Mutating an antibody Fv against a bacterial acylphosphatase

The target was an acylphosphatase from Bacillales, a small enzyme that hydrolyses acyl phosphates. The site comprised the exposed sides of two helical segments and an adjoining loop.

Target sequence: MEKNEVAHVIVSGRVQGVGFRYHTQFLANQLHIRGWVRNNDDGSVEVMAEGEQKAMEKFIAGLKKGPSRFAKVTDVYIEYLPNQEHFKDFRVLY

Starting Fv: VH: QVQLVQSGAEVKKPGASVKVSCKASGYTDDFLTIHWVRQAPGQGLEWMGYIFPVVDLTKYNEKFRGKATMTSDTSASTAYMELSSLRSDDTAVYYCARLDVPTLSLDYWGQGTTVTVSS VL: DIVMTQSPSTLSASVGDRVTITCKASQDLSKYRAWYQQKPGKAPKLLISDTTKLQSGVPSRFSGSGSGTEFTLTISSLQPDDFATYFCQQADYSRWTFGQGTKLEIK

Predicted structure:
């Protein structure tokens, strides 16, 4: 049985107000990653992602590079979680 | 301002291949997603697929899987679309267009490349 | 797969007329609805995105509306420059589907 990975990701840098959340949702949908993305009060972007290992690797690589042309990513914190979340889609949270 | 400039018209014989280029200028970055759209003579617009070079992602309309191959050269800000095993019904104008991610619409278009396949 | 049907296929109208072009989808759509204008020998030009958002440089006589499976393009007072072919498009479900087009001709 194929195992989904679940990752909690915090992206720092110039990542708010630059279309980062929309590009993250686009990337997730193309890779069949489920979860959500939101802006945190400290200026970071927070992501919960669930999907297959290879898709997750591509998704995280895209986040590190900055999926928006106006974003500048300076740091990415990643924590893999042991439990499945069973997200049904990928949403932008406000 | 983004501009997309495509390679010139091509006349090909059946069985040949053709590679159309689409060079982006203006505001270019690694995140440019380029769509390809076909328009046969007197017909409507037909989505062929896209390339998203940041993560080496391509997606094809199933109709064009195996017929079209989309690649890019990010250092040259250029996307490519190659058609193989050309047939007369591949005669069309081929457009590249940029994806506007927030709206998922195609906001900048190349001028089009006419490919004519005739014996 | 989503099927997009435009109506009418051809529309004859006079300068000053109010015209409406309709697009119907085989499934409910979200906001990702667009309209394009194409003149002979030219690339399509985006007029409206997100169902109702007018693109920069597009005259205010153009408007879009709709929800669910049906959406429309309206030209409130037709001008000579508006005679062209119009295409609707949806982009839900990671697929980009165009309608078959509506040719707007001078009467």
């Amino acid at each position: 049985m194929e195992k989904n990975e679940v990752a909690h990701v915090i992206v720092s840098g110039r990542v708010q107000g630059v279309g980062f959340r929309y590009h993250t949702q686009f990337l997730a949908n193309q890779l069949h990653i489920r979860g959500w993305v939101r802006n945190n009060d400290d200026g970071s972007v927070e992501v919960m992602a669930e999907g297959e290992q290879k898709a997750m690797e591509k998704f995280i690589a895209g986040l590190k590079k900055g999926p928006s042309r106006f974003a500048k990513v300076t740091d990415v914190y990643i924590e893999y979680l042991p439990n499945q979340e069973h997200f049904k889609d990928f949403r932008v949270l406000y | 301002q983004v501009q997309l400039v495509q390679s010139g018209a091509e006349v090909k014989k059946p069985g040949a291949s053709v590679k159309v280029s689409c060079k982006a200028s203006g505001y270019t970055d690694d995140f440019l997603t380029i769509h390809w759209v076909r328009q046969a003579p007197g017909q409507g617009l037909e989505w062929m697929g896209y390339i998203f070079p940041v993560v080496d992602l391509t997606k094809y309309n199933e109709k064009f899987r195996g017929k079209a191959t989309m690649t890019s050269d990010t250092s040259a800000s250029t996307a490519y679309m190659e058609l193989s095993s050309l047939r007369s019904d591949d005669t069309a104008v081929y457009y590249c267009a940029r994806l506007d991610v927030p709206t998922l619409s195609l906001d900048y278009w190349g001028q089009g490349t006419t490919v004519t396949v005739s014996s | 797969d989503i099927v997009m049907t435009q109506s009418p296929s051809t529309l004859s109208a006079s300068v000053g007329d109010r015209v409406t072009i309709t697009c119907k989808a085989s499934q409910d759509l979200s906001k990702y609805r667009a309209w394009y204008q194409q003149k002979p020998g030219k690339a399509p030009k985006l007029l409206i995105s997100d169902t109702t958002k007018l693109q920069s440089g597009v005259p205010s006589r153009f408007s879009g509306s709709g929800s669910g499976t049906e959406f429309t393009l309206t030209i409130s007072s037709l001008q000579p420059d508006d005679f062209a072919t119009y295409f609707c498009q949806q982009a839900d479900y990671s697929r980009w589907t165009f309608g078959q087009g509506t040719k707007l001709e001078i009467k």

Antibody residues are marked HC (heavy chain) or LC (light chain) and numbered sequentially along each chain; unmarked residues belong to the target. All structures and binding outcomes described here were computed predictions, and none was measured.

In the starting model, target F26 was surrounded by HC F52, HC L99, HC V101, HC L104 and LC W96. HC CDR3 also reached Y22 and H23, while HC CDR2 covered L27 and Q30 and touched K65. In HC CDR1, HC F31 lay along the stretch from K65 to S68. Each variant was made from the best design so far, the incumbent, and compared with it.

1. HC L57Q, in CDR2, came out behind the starting design in the prediction. The leucine had rested against Q30, whereas the glutamine variant could not be placed reliably on the target. A nonpolar side chain may suit this spot because even a polar neighbour such as Q30 offers methylene groups to lean on.

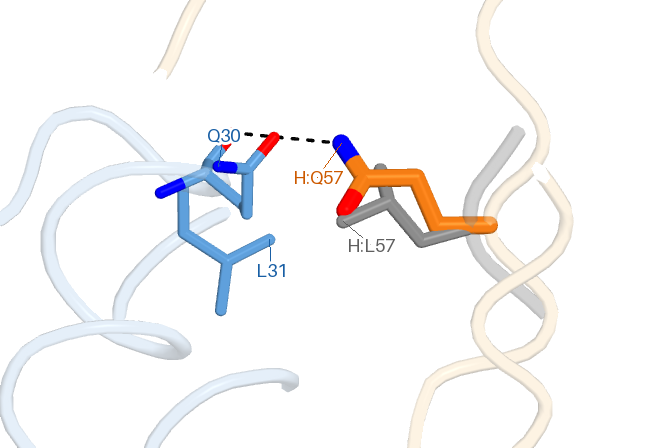
HC L57Q beside target Q30 and L31, with the old side chain in gray, the new one in orange and target residues in blue. Here and below, any dashes link polar atoms that lie close in one sampled model; the text counts only contacts that most of the models share.

2. HC V55A, also in CDR2, fell behind in the prediction. Valine had packed against L27, but the shorter alanine only grazed it. HC F52 also lost L27, and HC F31 lost K65, which suggested that the valine's bulk helped to seat its neighbours.

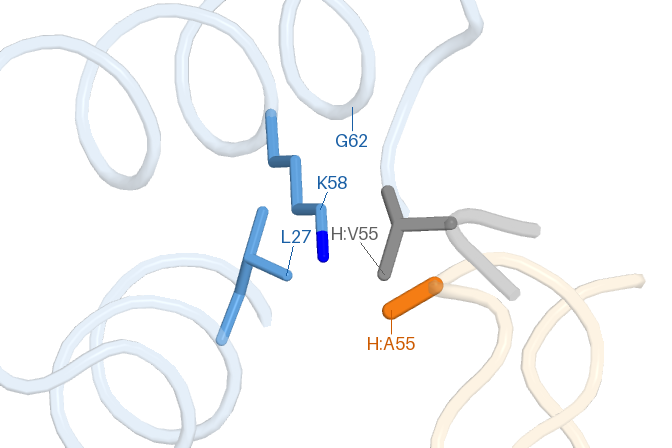
HC V55A with target L27, K58 and G62.

3. LC Y93F, in CDR3, came out ahead in the prediction and became the incumbent. The tyrosine had made no consistent contact. Phenylalanine lay against Q25, F26 and N29, and the residue formed a backbone hydrogen bond with Q30. Removing the hydroxyl, which is costly to bury without a partner, probably let the ring settle onto the helix.

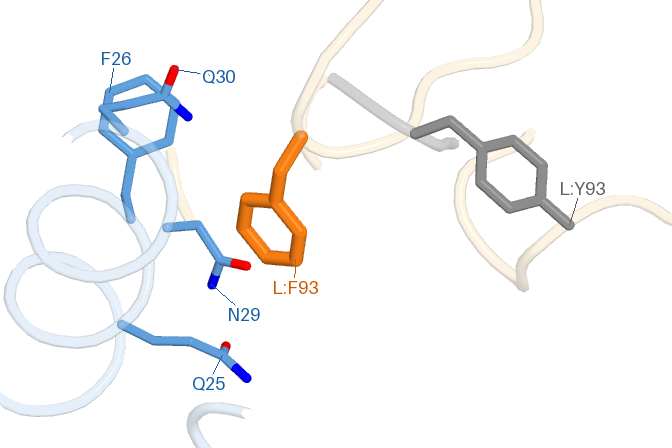
LC Y93F with target Q25, F26, N29 and Q30, the old binder superimposed on the new pose.

4. HC L99W + HC P102F, both in CDR3, finished far behind the new incumbent in the prediction. The leucine had touched F26 and the proline Y22, but the variant had no dependable binding pose. The large rings may have crowded the helix, or the loop may have needed proline's rigidity; the effects of the two mutations could not be separated.

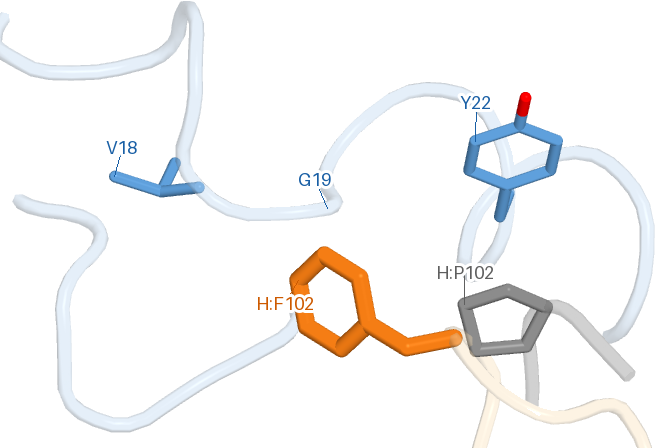
HC P102F with target V18, G19 and Y22, the variant superimposed on the earlier design's pose.

5. With HC T28Q, in CDR1, the design came out behind in the prediction. Threonine and glutamine alike merely brushed R69, so the local contacts did not explain the result. The visible loss lay across the interface, where LC F93 no longer met N29.

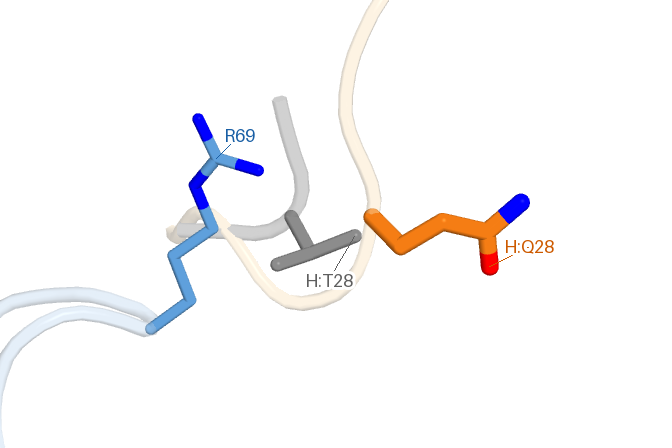
HC T28Q near target R69.

6. The prediction put LC Y32W + LC F93E, in CDR1 and CDR3, behind the incumbent. LC Y32 had only skimmed Q25, and tryptophan found no lasting contact. Glutamate kept neither the packing of LC F93 nor its backbone hydrogen bond. Exchanging a well-seated ring for a charge was a plausible cause, although neither mutation was tested alone.

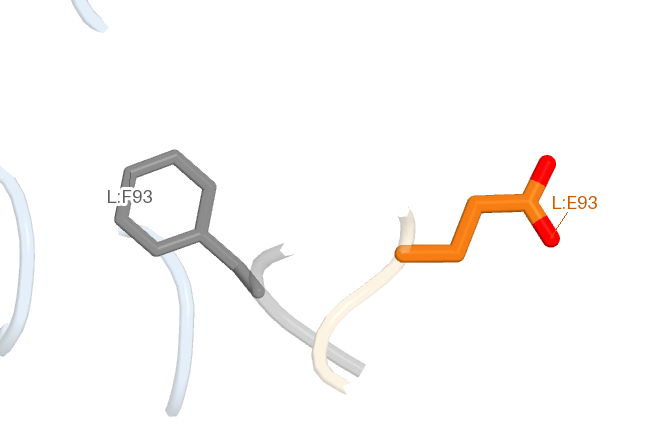
LC F93E, the old binder superimposed on the new pose, with no target residue near enough to draw.

7. LC F93T came out far behind in the prediction. Where phenylalanine had spanned Q25, F26 and N29, the threonine variant yielded no trustworthy pose. A small polar side chain presumably could not cover the same surface, in keeping with the failure of tyrosine and glutamate, both more polar than phenylalanine, to engage it.

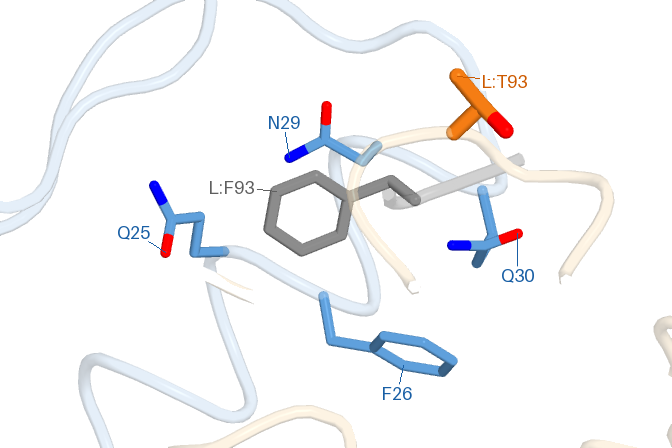
LC F93T with target Q25, F26, N29 and Q30, the variant superimposed on the earlier design's pose.

8. HC T28I + HC V101I, in CDR1 and CDR3, moved ahead in the prediction, and both mutations were carried forward. HC I28 had no stable contact, while HC I101 kept H23 and F26 but gave up Y22. Nearby packing rearranged: HC F31 gained L27 and lost G66, HC F52 gained Q30, and HC V55 moved from L27 to L31. The extra carbon at HC 101 may have adjusted the fit to the helix, but this variant alone could not assign the credit.

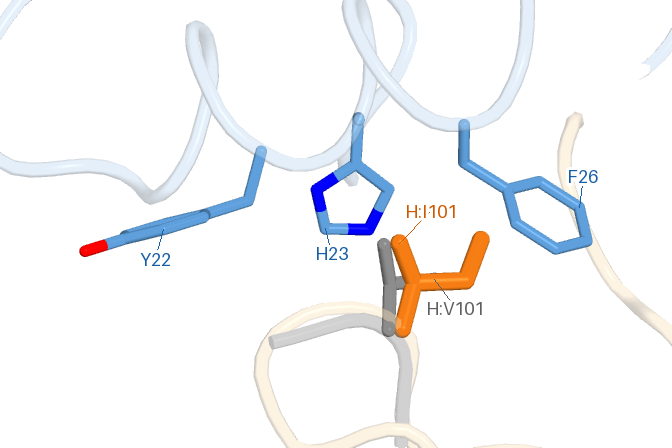
HC V101I with target Y22, H23 and F26.

9. HC L99F, in CDR3, ended behind the new incumbent in the prediction. Both side chains contacted F26, but HC F31 slipped from L27 back to G66, and HC V55 regained L27. The rigid ring apparently disturbed the surrounding fit without reaching any new partner. Excess bulk would also be consistent with the tryptophan-containing variant 4.

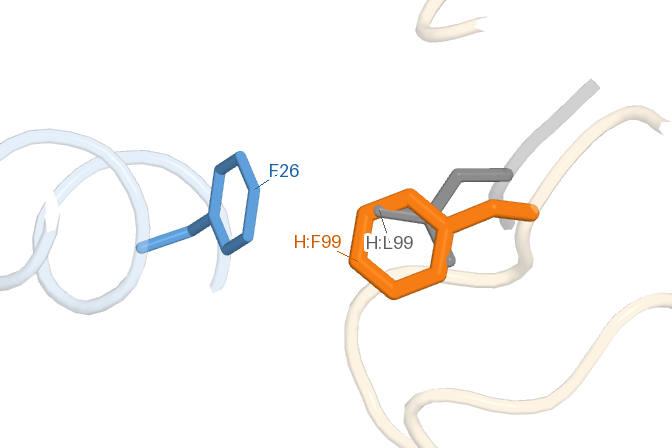
HC L99F beside target F26.

10. HC V55N, in CDR2, left the design far behind in the prediction. Valine had sat against L31, and with asparagine no convincing pose emerged. The two residues are similar in size, so the likely difficulty was polarity: an amide beside the target's leucines would shed water without finding hydrogen-bond partners in their side chains.

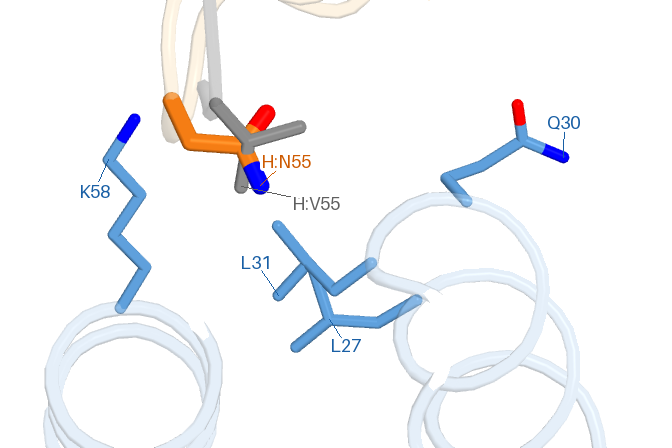
HC V55N with target L27, Q30, L31 and K58.

11. HC V54E, at the adjacent position, came out far behind in the prediction. Glutamate packed against K65, which valine had only grazed in the incumbent, but no salt bridge appeared. HC Y50 gained packing with Q30 and HC V55 with L27, while HC D29 lost R69, HC F31 lost L27 and HC F52 lost Q30. A nearby lysine seemingly did not repay the cost of bringing a carboxylate into the interface.

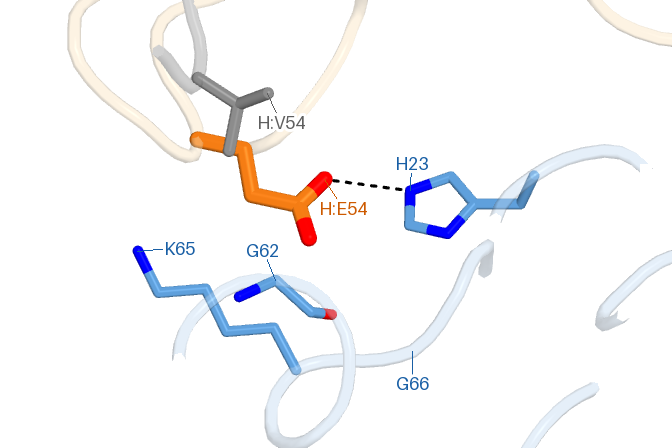
HC V54E with target H23, G62, K65 and G66.

12. The variant carrying HC V55L trailed the incumbent in the prediction. Leucine reached L27 as well as valine's partner L31, but HC D29 lost its packing against R69. The longer side chain may have improved local coverage at the expense of the fit to the target loop. Valine had thus fared better than smaller, more polar and larger replacements.

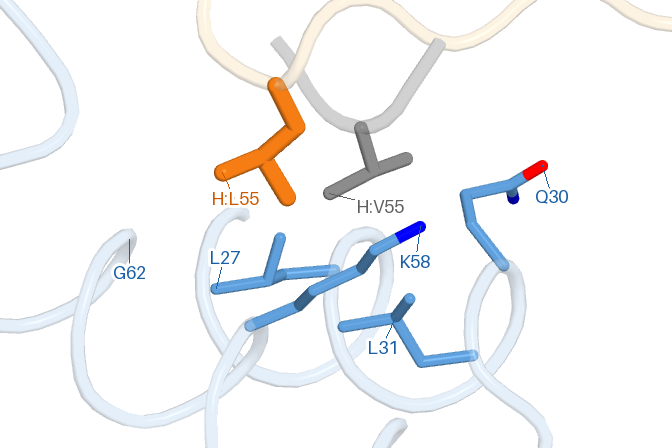
HC V55L with target L27, Q30, L31, K58 and G62.

13. HC F31V, in CDR1, dropped far behind in the prediction. The ring had bridged H23, L27, G62 and P67, whereas valine held no steady contact. The pose shifted, bringing HC Y50 onto F26 and HC I101 onto Y22 while parting HC F52 from Q30 and HC V55 from L31. Hydrophobicity alone seemed insufficient; the position probably needed the reach to link both helices with the loop.

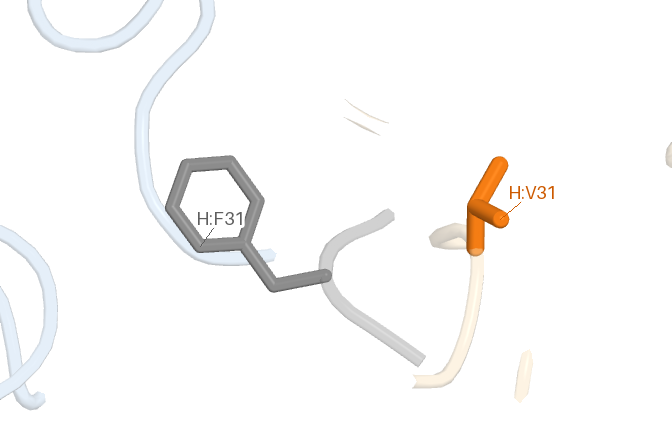
HC F31V, the old binder superimposed on the new pose, with no target residue within drawing distance.

14. HC L104V, in CDR3, came out behind in the prediction. Leucine had formed part of the enclosure around F26, and valine no longer touched the target consistently, probably because it was too short. New packing between HC Y50 and Q30 did not appear to compensate.

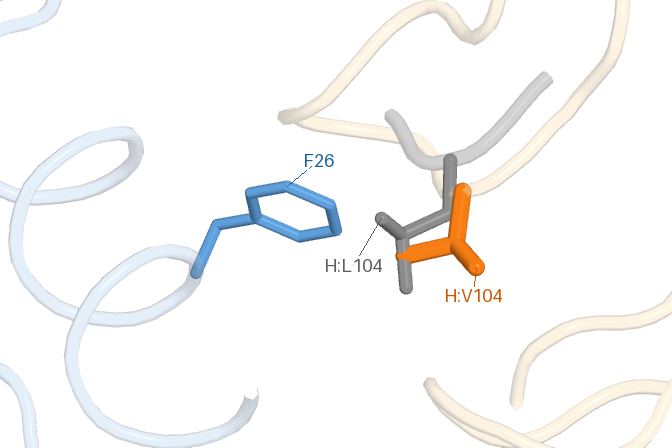
HC L104V near target F26.

15. HC Y27L, in CDR1, finished about level in the prediction, and the incumbent was retained. Tyrosine had lightly touched R69 and F70, while leucine packed against R69. This peripheral position appeared to accept either side chain, and the closer contact brought no clear advantage.

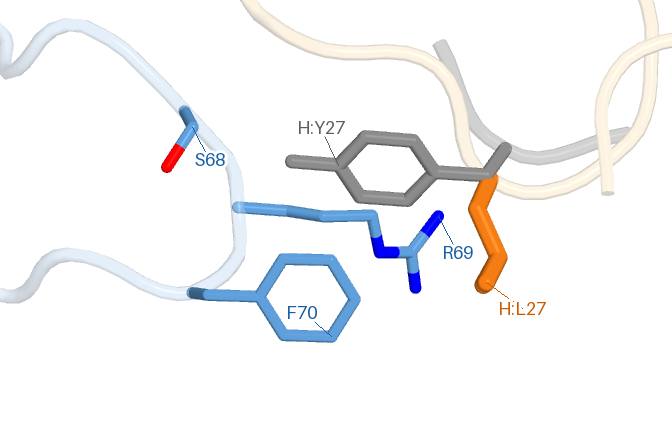
HC Y27L with target S68, R69 and F70.

16. HC D30N, also in CDR1, came out far ahead in the prediction and became the incumbent. Aspartate had simply leaned on K65. Asparagine formed hydrogen bonds to the backbone of K65 and G66, and neighbouring HC F31 gained a backbone-to-backbone hydrogen bond with P67. The two side chains have nearly the same shape, but only the amide can donate hydrogen bonds to carbonyl oxygens. That ability probably drew the antibody and target loops together.

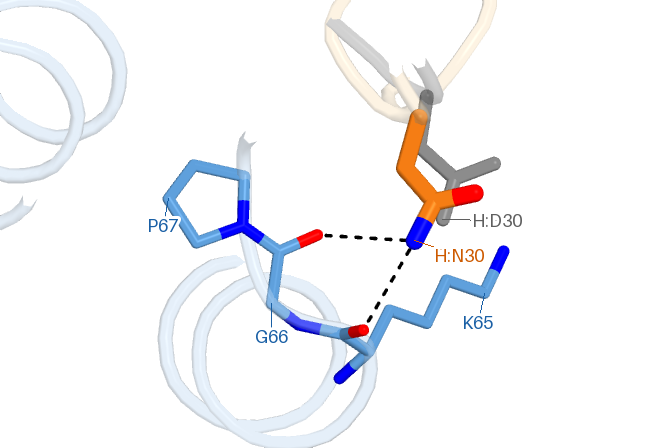
HC D30N with target K65, G66 and P67.

17. HC I101V, which restored the starting residue in CDR3, fell behind the new incumbent in the prediction. Valine kept H23 and F26 and recovered Y22, and HC F31 regained G66, but HC P102 lost H23. Touching more residues therefore did not ensure a better result. This single mutation supported a contribution from isoleucine in variant 8, although the value of HC T28I remained unknown.

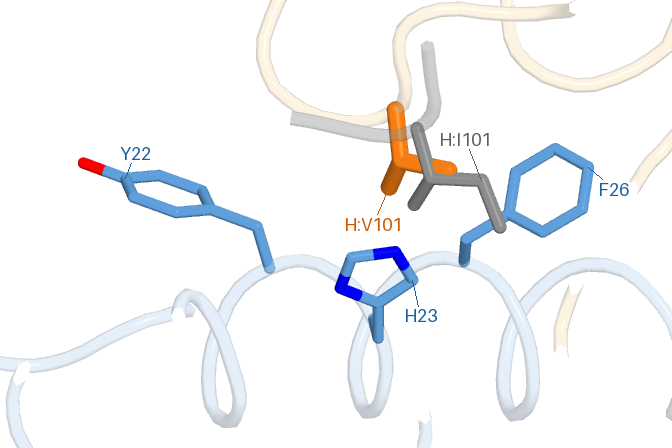
HC I101V with target Y22, H23 and F26.

The best design overall was variant 16, which carried HC T28I + HC D30N + HC V101I + LC Y93F. It came out far ahead of the starting Fv in the prediction, and its interface was modelled with confidence.

Final Fv: VH: QVQLVQSGAEVKKPGASVKVSCKASGYIDNFLTIHWVRQAPGQGLEWMGYIFPVVDLTKYNEKFRGKATMTSDTSASTAYMELSSLRSDDTAVYYCARLDIPTLSLDYWGQGTTVTVSS VL: DIVMTQSPSTLSASVGDRVTITCKASQDLSKYRAWYQQKPGKAPKLLISDTTKLQSGVPSRFSGSGSGTEFTLTISSLQPDDFATYFCQQADFSRWTFGQGTKLEIK

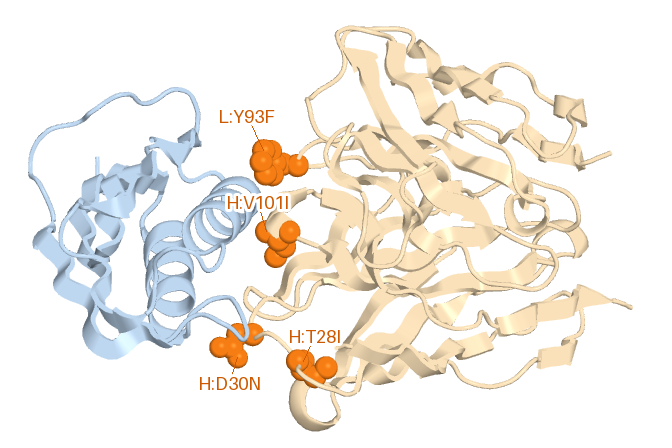
The whole final complex, with the target in pale blue, the binder in pale orange and side chains that differ from the start as orange spheres.

Against this target, the predictions favored a closely fitted nonpolar surface around F26 and its helix. HC F52 and LC F93 supplied aromatic rings, while HC L99, HC I101 and HC L104 supplied aliphatic packing, with HC P102 alongside on Y22 and H23. Farther along the helix, valine was preferred at HC 55 beside L31, and leucine at HC 57 beside Q30, which also formed a hydrogen bond with HC Y50. Toward the target loop, the favored arrangement was a large ring at HC 31 and a neutral hydrogen-bond donor at HC 30 facing the backbone of K65 and G66. HC Y27 and HC D29 extended that edge through hydrogen bonds to the backbone of R69.

The predictions disfavored polar or charged replacements at HC 54, HC 55, HC 57 and LC 93, smaller side chains at HC 31, HC 55, HC 101 and HC 104, and added bulk at HC 55 and HC 99. They favored matching the size of each nonpolar side chain to its place on the helices, and offering the loop's exposed backbone a hydrogen-bond partner.